Student: The target is the PB1 domain of the Arabidopsis thaliana protein CBSCBSPB2: VSSFAFKFEDRKGRVQRFNSTGESFEELMSVVMQRCEADSGLQIMYQDDEGDKVLISRDSDLVAAVTFARSLGQKVLRLHLDFT

The starting binder is an antibody Fv: VH: QVQLVQSGAEVKKPGSSVKVSCKASGGSLDGYVVSWVRQAPGQGLEYLGWIIPYFGKEKYNEKFKGRVTITADKSTSTAYMELSSLRSEDTAVYYCARPRHRTLYPRTLHYWGQGTMVTVSS VL: DVVMTQSPLSLPVTLGQPASISCRSSQSLLDSEGNNYLYWFQQRPGQSPRRLIYKASKRVSGVPDRFSGSGSGTDFTLKISRVEAEDVGVYYCMQGLQDLLTFGQGTKLEIK

The predicted pose of the binder on its target:
Amino acid sequence: VSSFAFKFEDRKGRVQRFNSTGESFEELMSVVMQRCEADSGLQIMYQDDEGDKVLISRDSDLVAAVTFARSLGQKVLRLHLDFT
Amino acid sequence: QVQLVQSGAEVKKPGSSVKVSCKASGGSLDGYVVSWVRQAPGQGLEYLGWIIPYFGKEKYNEKFKGRVTITADKSTSTAYMELSSLRSEDTAVYYCARPRHRTLYPRTLHYWGQGTMVTVSS
Amino acid sequence: DVVMTQSPLSLPVTLGQPASISCRSSQSLLDSEGNNYLYWFQQRPGQSPRRLIYKASKRVSGVPDRFSGSGSGTDFTLKISRVEAEDVGVYYCMQGLQDLLTFGQGTKLEIK
């Protein structure tokens, strides 16, 4: 499977982009934490078809998010971050 | 095809407690918000509270403060609602509800259990 | 506490005719992004509630297009353009703005 593009706003409001296969949550979290210089307490979400934020915390969540984005013809998935 | 399956009907005496279970069929409750709602015979819907097991958070309707406890068992992927110090006014059908996705918000009451009738009589 | 008030509480309707249900909240349900956190549910006799409308006007997938929601802020309406026999039941509005949810009293729709 080819890569899929992801974007998010970091703590300083800057848009970050990266590519991933969209199959490994551990890899996704690693990239996001590195780009945000975060140690812990980071939650990753996406916005569903009803506009509600949905948690991505395991591989199946991530695969579902990418599948959702592709069903809409999207080539980029926006991630929403919550730092607690 | 997610279906929420609740424990069976119960008949209780005033002053006792009841604990209703809720488990997913064809899906999971693991990490999902689970809400509890009740409906007295011939009456409307009344929200009891919710649990978000992923964050270890729960919140209860103040009307039931101190009497309602909502929990989840990760090992069995089962949510529970316990109501103590039962009164005849607590006679109702008790429902669990879950969103379509693992959201952070209780407001998406998409999948509903079949309901559990709890009858409190002396 | 946000209080949700429905009218009418009882709504007898002739098959094939329109029906309209009003819901008012004690506080605005509109957020700064233009979302109205107002939801409509249907409960058929002997069944669990079913979600019909989310965010005031948006139909849940699988809900017939004869159901429509409208309104903003504190005043909301659910309409059924042509009532069918399967529409008999009780309809509830619900606010989803706060994390402790509240329902309206319900509107019982019956066929005359």

How does it sit?

Tutor: All the structures and binding effects here are computed; none are measured. HC and LC mark the binder's heavy and light chains, each numbered sequentially, and unmarked residues are the target's.

HC Arg100, HC Arg107, LC Arg51 and LC Lys55 form salt bridges with an acidic patch of Asp49, Glu50 and Asp52. CDR-H3 follows the adjoining strand, where HC Arg102 pairs backbone to backbone with Leu55. Two CDR-H2 aromatics rest against Gln43.

Student: Predict the consequence for engagement of HC Pro53 to Ala, HC Thr103 to Ser, LC Glu33 to Asp and LC Leu97 to Ile.

Tutor: Probably weaker engagement, so the starting design remains our template. Only HC Thr103, in CDR-H3, originally reaches the target, grazing Asp52, Lys53 and Val54. The variant has no reliable pose to explain the loss.

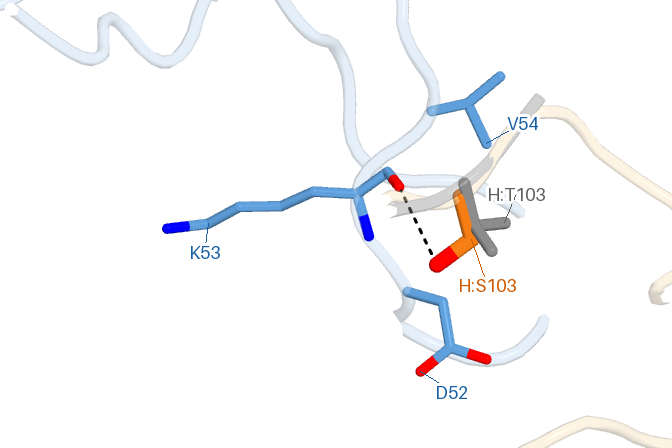
HC Thr103 to Ser beside Asp52, Lys53 and Val54, with the old side chain gray, the new orange and target residues blue. Throughout, dashed lines are the polar contacts of just the one model drawn; only those that persist from model to model count as bonds in the text.

Student: Do just HC Thr103 to Ser and LC Leu97 to Ile make it stickier?

Tutor: No, it is predicted to be less sticky, and its placement is uncertain. Serine lacks threonine's methyl branch, which may help keep the loop extended, though this step cannot separate that from the CDR-L3 mutation.

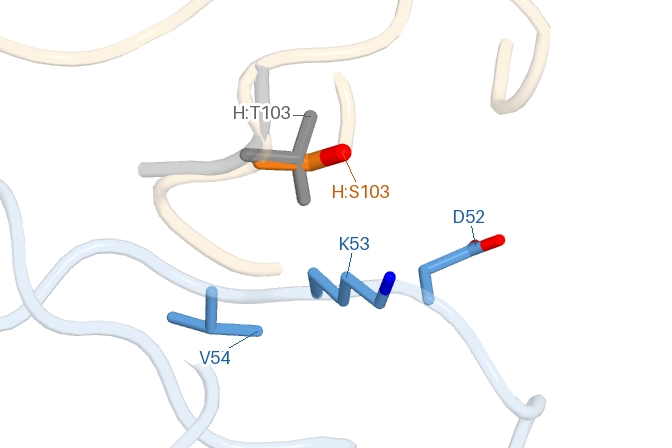
HC Thr103 to Ser with Asp52, Lys53 and Val54.

Student: Does a variant with HC Tyr54 to Leu, HC Phe55 to Tyr, HC Arg102 to Leu and HC Thr108 to Tyr outperform the template?

Tutor: No, it is expected to underperform by far, with no dependable pose. In the template, HC Tyr54 hydrogen-bonds to Gln43, while HC Arg102 bonds to Ser57 and pairs with Asp61. Leucine side chains can do none of this. The new tyrosines may also disturb packing at Gln43 and HC Thr108's hydrogen bond to Asp52.

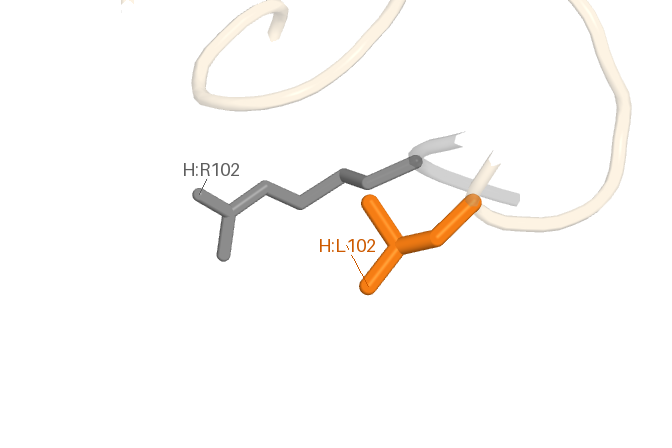
HC Arg102 to Leu, with the old binder laid onto the new pose.

Student: In your opinion, do HC Thr103 to Gln and LC Lys55 to His push affinity up or down?

Tutor: Far down, by prediction. LC Lys55, in CDR-L2, normally bonds to Glu50's backbone and forms a salt bridge with Asp52. Shorter, mostly neutral histidine probably suits that patch poorly, but neither new residue can be placed with confidence.

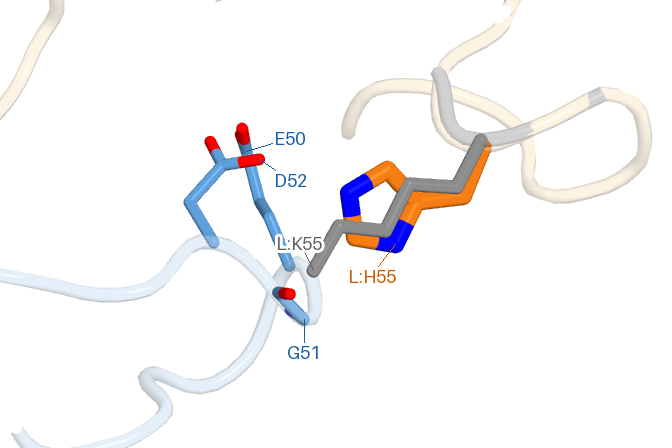
LC Lys55 to His near Glu50, Gly51 and Asp52, with the binders overlaid in the new pose.

Student: Characterise the outcome of HC Asp30 to Gln, HC His101 to Trp, HC Arg102 to Trp and LC Lys55 to Arg.

Tutor: Severely impaired predicted binding. The charges that pair with Arg58 and Asp61 disappear, and tryptophan may be too bulky where HC His101 lies against Asp48 and Val54. Without a trustworthy pose, that remains inference.

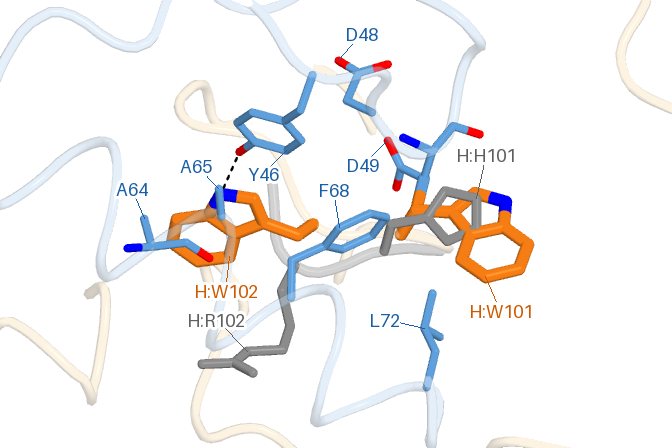
HC His101 and HC Arg102 to Trp, overlaid in the new pose, with target residues including Tyr46, Asp48 and Phe68.

Student: Judge HC Arg100 to Asn, HC Tyr105 to Gln, LC Tyr54 to His and LC Lys55 to Leu: does binding drop?

Tutor: Yes, modelled binding drops. The new contacts are unclear, but two positive charges facing the acidic patch are gone, along with the tyrosines that lean on Lys53 and Glu50. Any of these could matter.

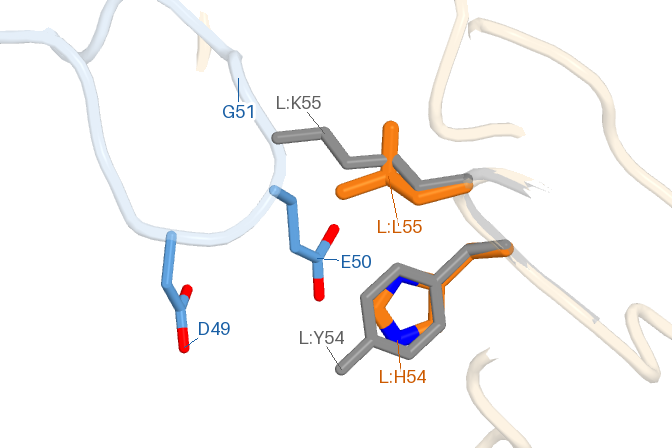
LC Lys55 to Leu and LC Tyr54 to His, overlaid in the new pose, near Asp49, Glu50 and Gly51.

Student: What do you predict for engagement after HC Gly31 to Ala and HC Thr108 to Asn?

Tutor: Probably no change, so the template stays. The asparagine hydrogen-bonds to Glu50 in place of Asp52, and the CDR-H1 alanine brushes Leu55. HC Thr103 gains a bond to Lys53's backbone, but HC Asp30 loses its salt bridge to Arg58, and some packing at Ser57 and Asp48 goes. These shifts may cancel.

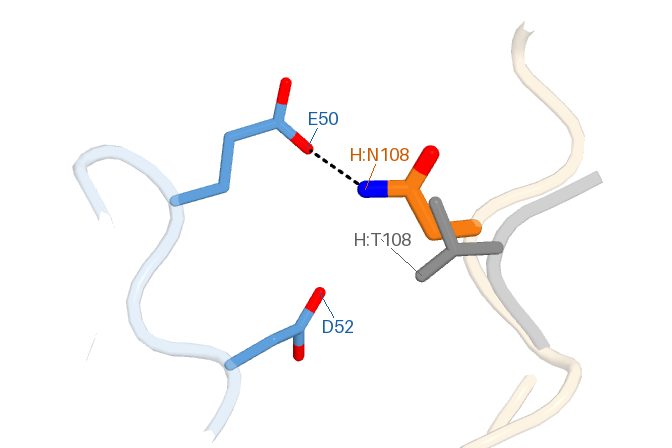
HC Thr108 to Asn beside Glu50 and Asp52.

Student: Is the binder stickier with HC Tyr54 to Thr and HC Arg107 to His?

Tutor: No, less sticky in the prediction, with no convincing pose. Threonine is probably too small to cover Gln43, Leu55 and Ser57 as the tyrosine does, and histidine is unlikely to keep the salt bridge to Asp52.

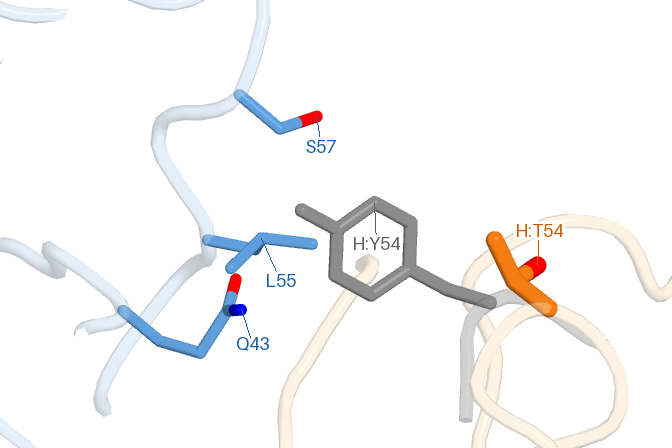
HC Tyr54 to Thr beside Gln43, Leu55 and Ser57.

Student: Does combining HC Arg100 to Trp with HC Arg107 to Asn outperform the template?

Tutor: No, its computed binding falls far short. These CDR-H3 arginines between them pair with Asp49, Glu50 and Asp52. The variant's position is unresolved, but neutral replacements plausibly leave those clustered carboxylates short of countercharge.

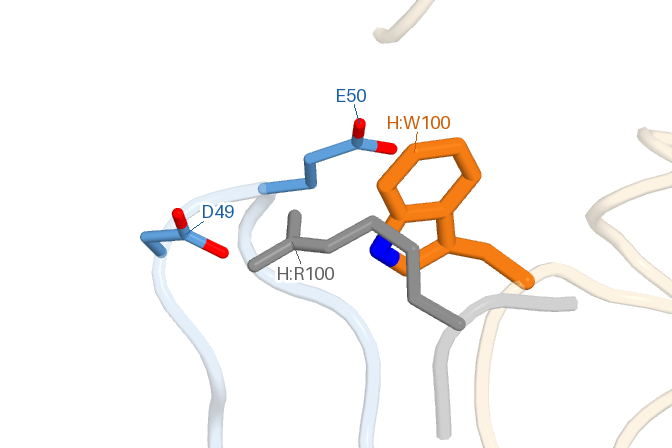
HC Arg100 to Trp beside Asp49 and Glu50.

Student: I'd welcome your opinion on whether HC Ile52 to Met and HC Thr108 to Asn push affinity up or down.

Tutor: Up, as modelled, and this becomes the template. The asparagine again trades Asp52 for Glu50, perhaps because its amide reaches farther than threonine's hydroxyl. HC position 52, in CDR-H2, makes no lasting contact before or after. Since the asparagine brings no net gain alongside HC Ala31, either methionine helps indirectly or that alanine may mask a benefit.

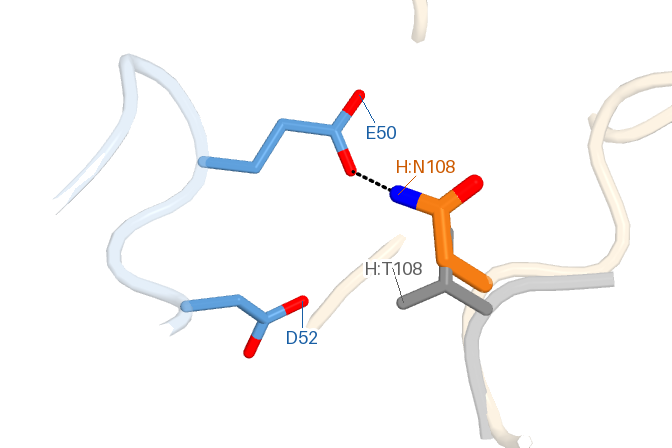
HC Thr108 to Asn with Glu50 and Asp52.

Student: How would you characterise HC Arg102 to Met with HC Leu104 to Met?

Tutor: Impaired binding is predicted, so neither is kept. HC Met102 retains the backbone bond to Leu55 and nestles against it, but gives up Ser57, Arg58 and Asp61. That suggests arginine's polar contacts outweigh its repulsion from Arg58. However, HC Met104 also loses leucine's contact with Leu55, holding only Met45.

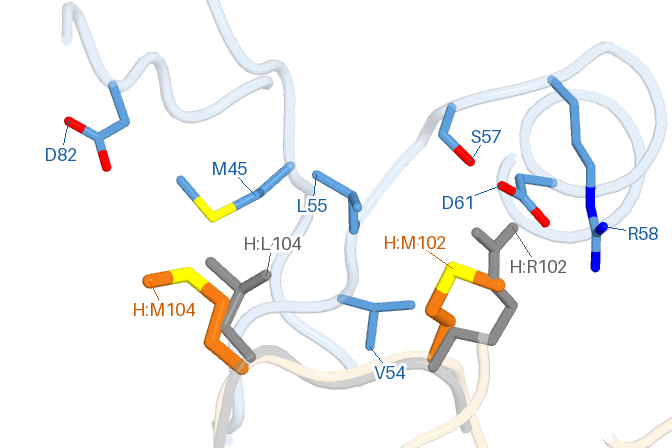
HC Arg102 and HC Leu104 to Met, with target residues including Met45, Leu55, Ser57, Arg58 and Asp61.

Student: Judge HC Ser28 to Gly, HC Gly31 to Ala, HC Thr103 to Ser and HC Leu104 to Pro: does binding drop?

Tutor: Yes, it is expected to drop, and the template stands. Proline preserves the packing against Met45 and Leu55, HC Ser103 bonds to Lys53's backbone, the alanine skims Leu55, and the glycine stays clear. HC Arg100 picks up Asp48 and HC Asn108 picks up Asp52. Against that, HC Tyr54 leaves Leu55, HC Arg102 stops packing against Arg58, and HC Arg107 loses Asp52.

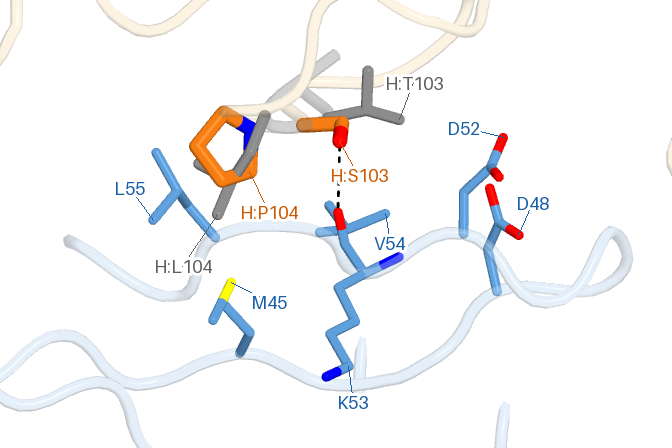
HC Leu104 to Pro and HC Thr103 to Ser, with target residues including Met45, Lys53 and Leu55.

Student: Predict engagement after HC Ser28 to Gly, HC Leu104 to Pro, HC Pro106 to Ala and LC Leu97 to Ile.

Tutor: Probably stronger, and all four enter the template. Only HC Pro104 touches the target, keeping Met45 but not Leu55; its ring may steady CDR-H3. The exchanges at Asp48 and Asp52 repeat those of the previous step, so they cannot explain the difference. Here, though, HC Tyr54 and HC Arg102 keep their packing, which may help. No single mutation can take the credit.

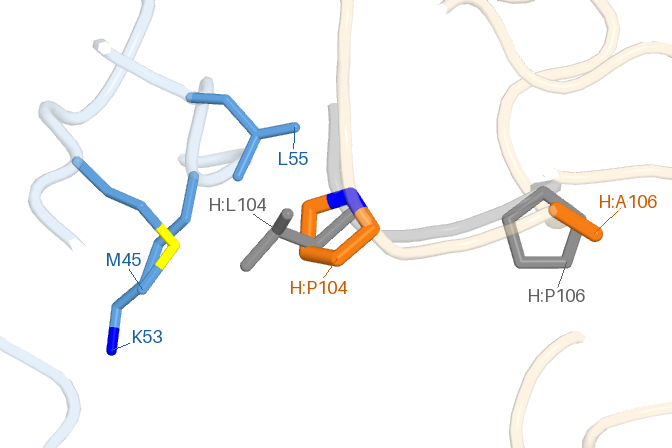
HC Leu104 to Pro and HC Pro106 to Ala, with Met45, Lys53 and Leu55.

Student: Do the reversions HC Gly28 to Ser and HC Ala106 to Pro make it stickier?

Tutor: Yes, slightly stickier by prediction, and both are kept. Neither position holds the target before or after. Elsewhere, HC Thr103 gains a bond to Lys53's backbone and HC Arg100 loses its bridge to Asp48, so the effect is presumably indirect.

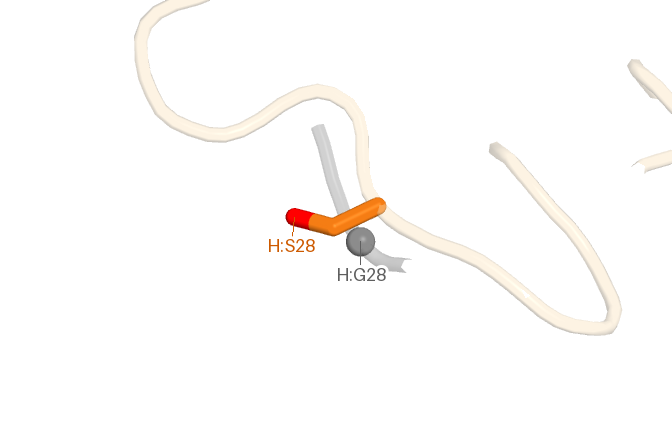
HC Gly28 to Ser in close-up.

Student: Which design comes out best overall?

Tutor: This latest template: VH: QVQLVQSGAEVKKPGSSVKVSCKASGGSLDGYVVSWVRQAPGQGLEYLGWIMPYFGKEKYNEKFKGRVTITADKSTSTAYMELSSLRSEDTAVYYCARPRHRTPYPRNLHYWGQGTMVTVSS VL: DVVMTQSPLSLPVTLGQPASISCRSSQSLLDSEGNNYLYWFQQRPGQSPRRLIYKASKRVSGVPDRFSGSGSGTDFTLKISRVEAEDVGVYYCMQGIQDLLTFGQGTKLEIK

It carries HC Ile52 to Met, HC Leu104 to Pro, HC Thr108 to Asn and LC Leu97 to Ile. Its predicted binding is far better than the starting design's, with moderate confidence in the interface.

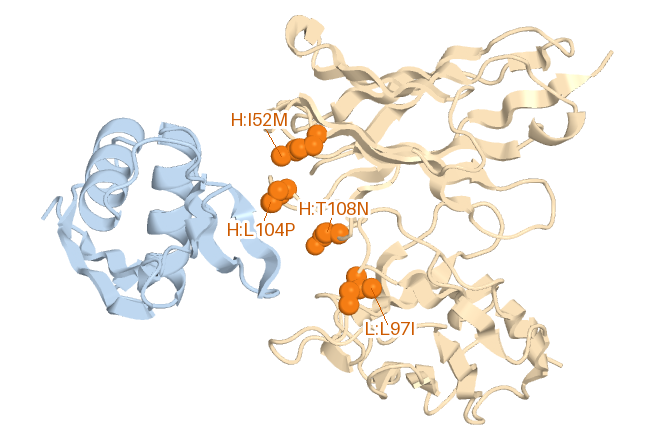
The final complex, with the target pale blue, the binder pale orange and side chains that differ from the start as orange spheres.

Student: What does this target want from a binder?

Tutor: The predictions favor positive charges and hydrogen-bond donors around the acidic patch: HC Arg100, LC Arg51, LC Lys55 and HC Asn108. HC Arg107's salt bridge appears dispensable. Along the strand, they favor HC His101 at Asp48, HC Arg102 spanning Leu55, Ser57 and Asp61, HC Thr103 at Lys53's backbone, and compact, nonpolar HC Pro104 against Met45 and Leu55. Aromatic HC Tyr54 and HC Phe55 cover Gln43, Leu55 and Ser57, while acidic HC Asp30 meets Arg58.

They disfavor variants that strip positive charge, put tryptophan into CDR-H3, shrink HC Tyr54 or replace HC Thr103. Because the mutations always come in groups, these preferences are firmer for combinations than for any one residue.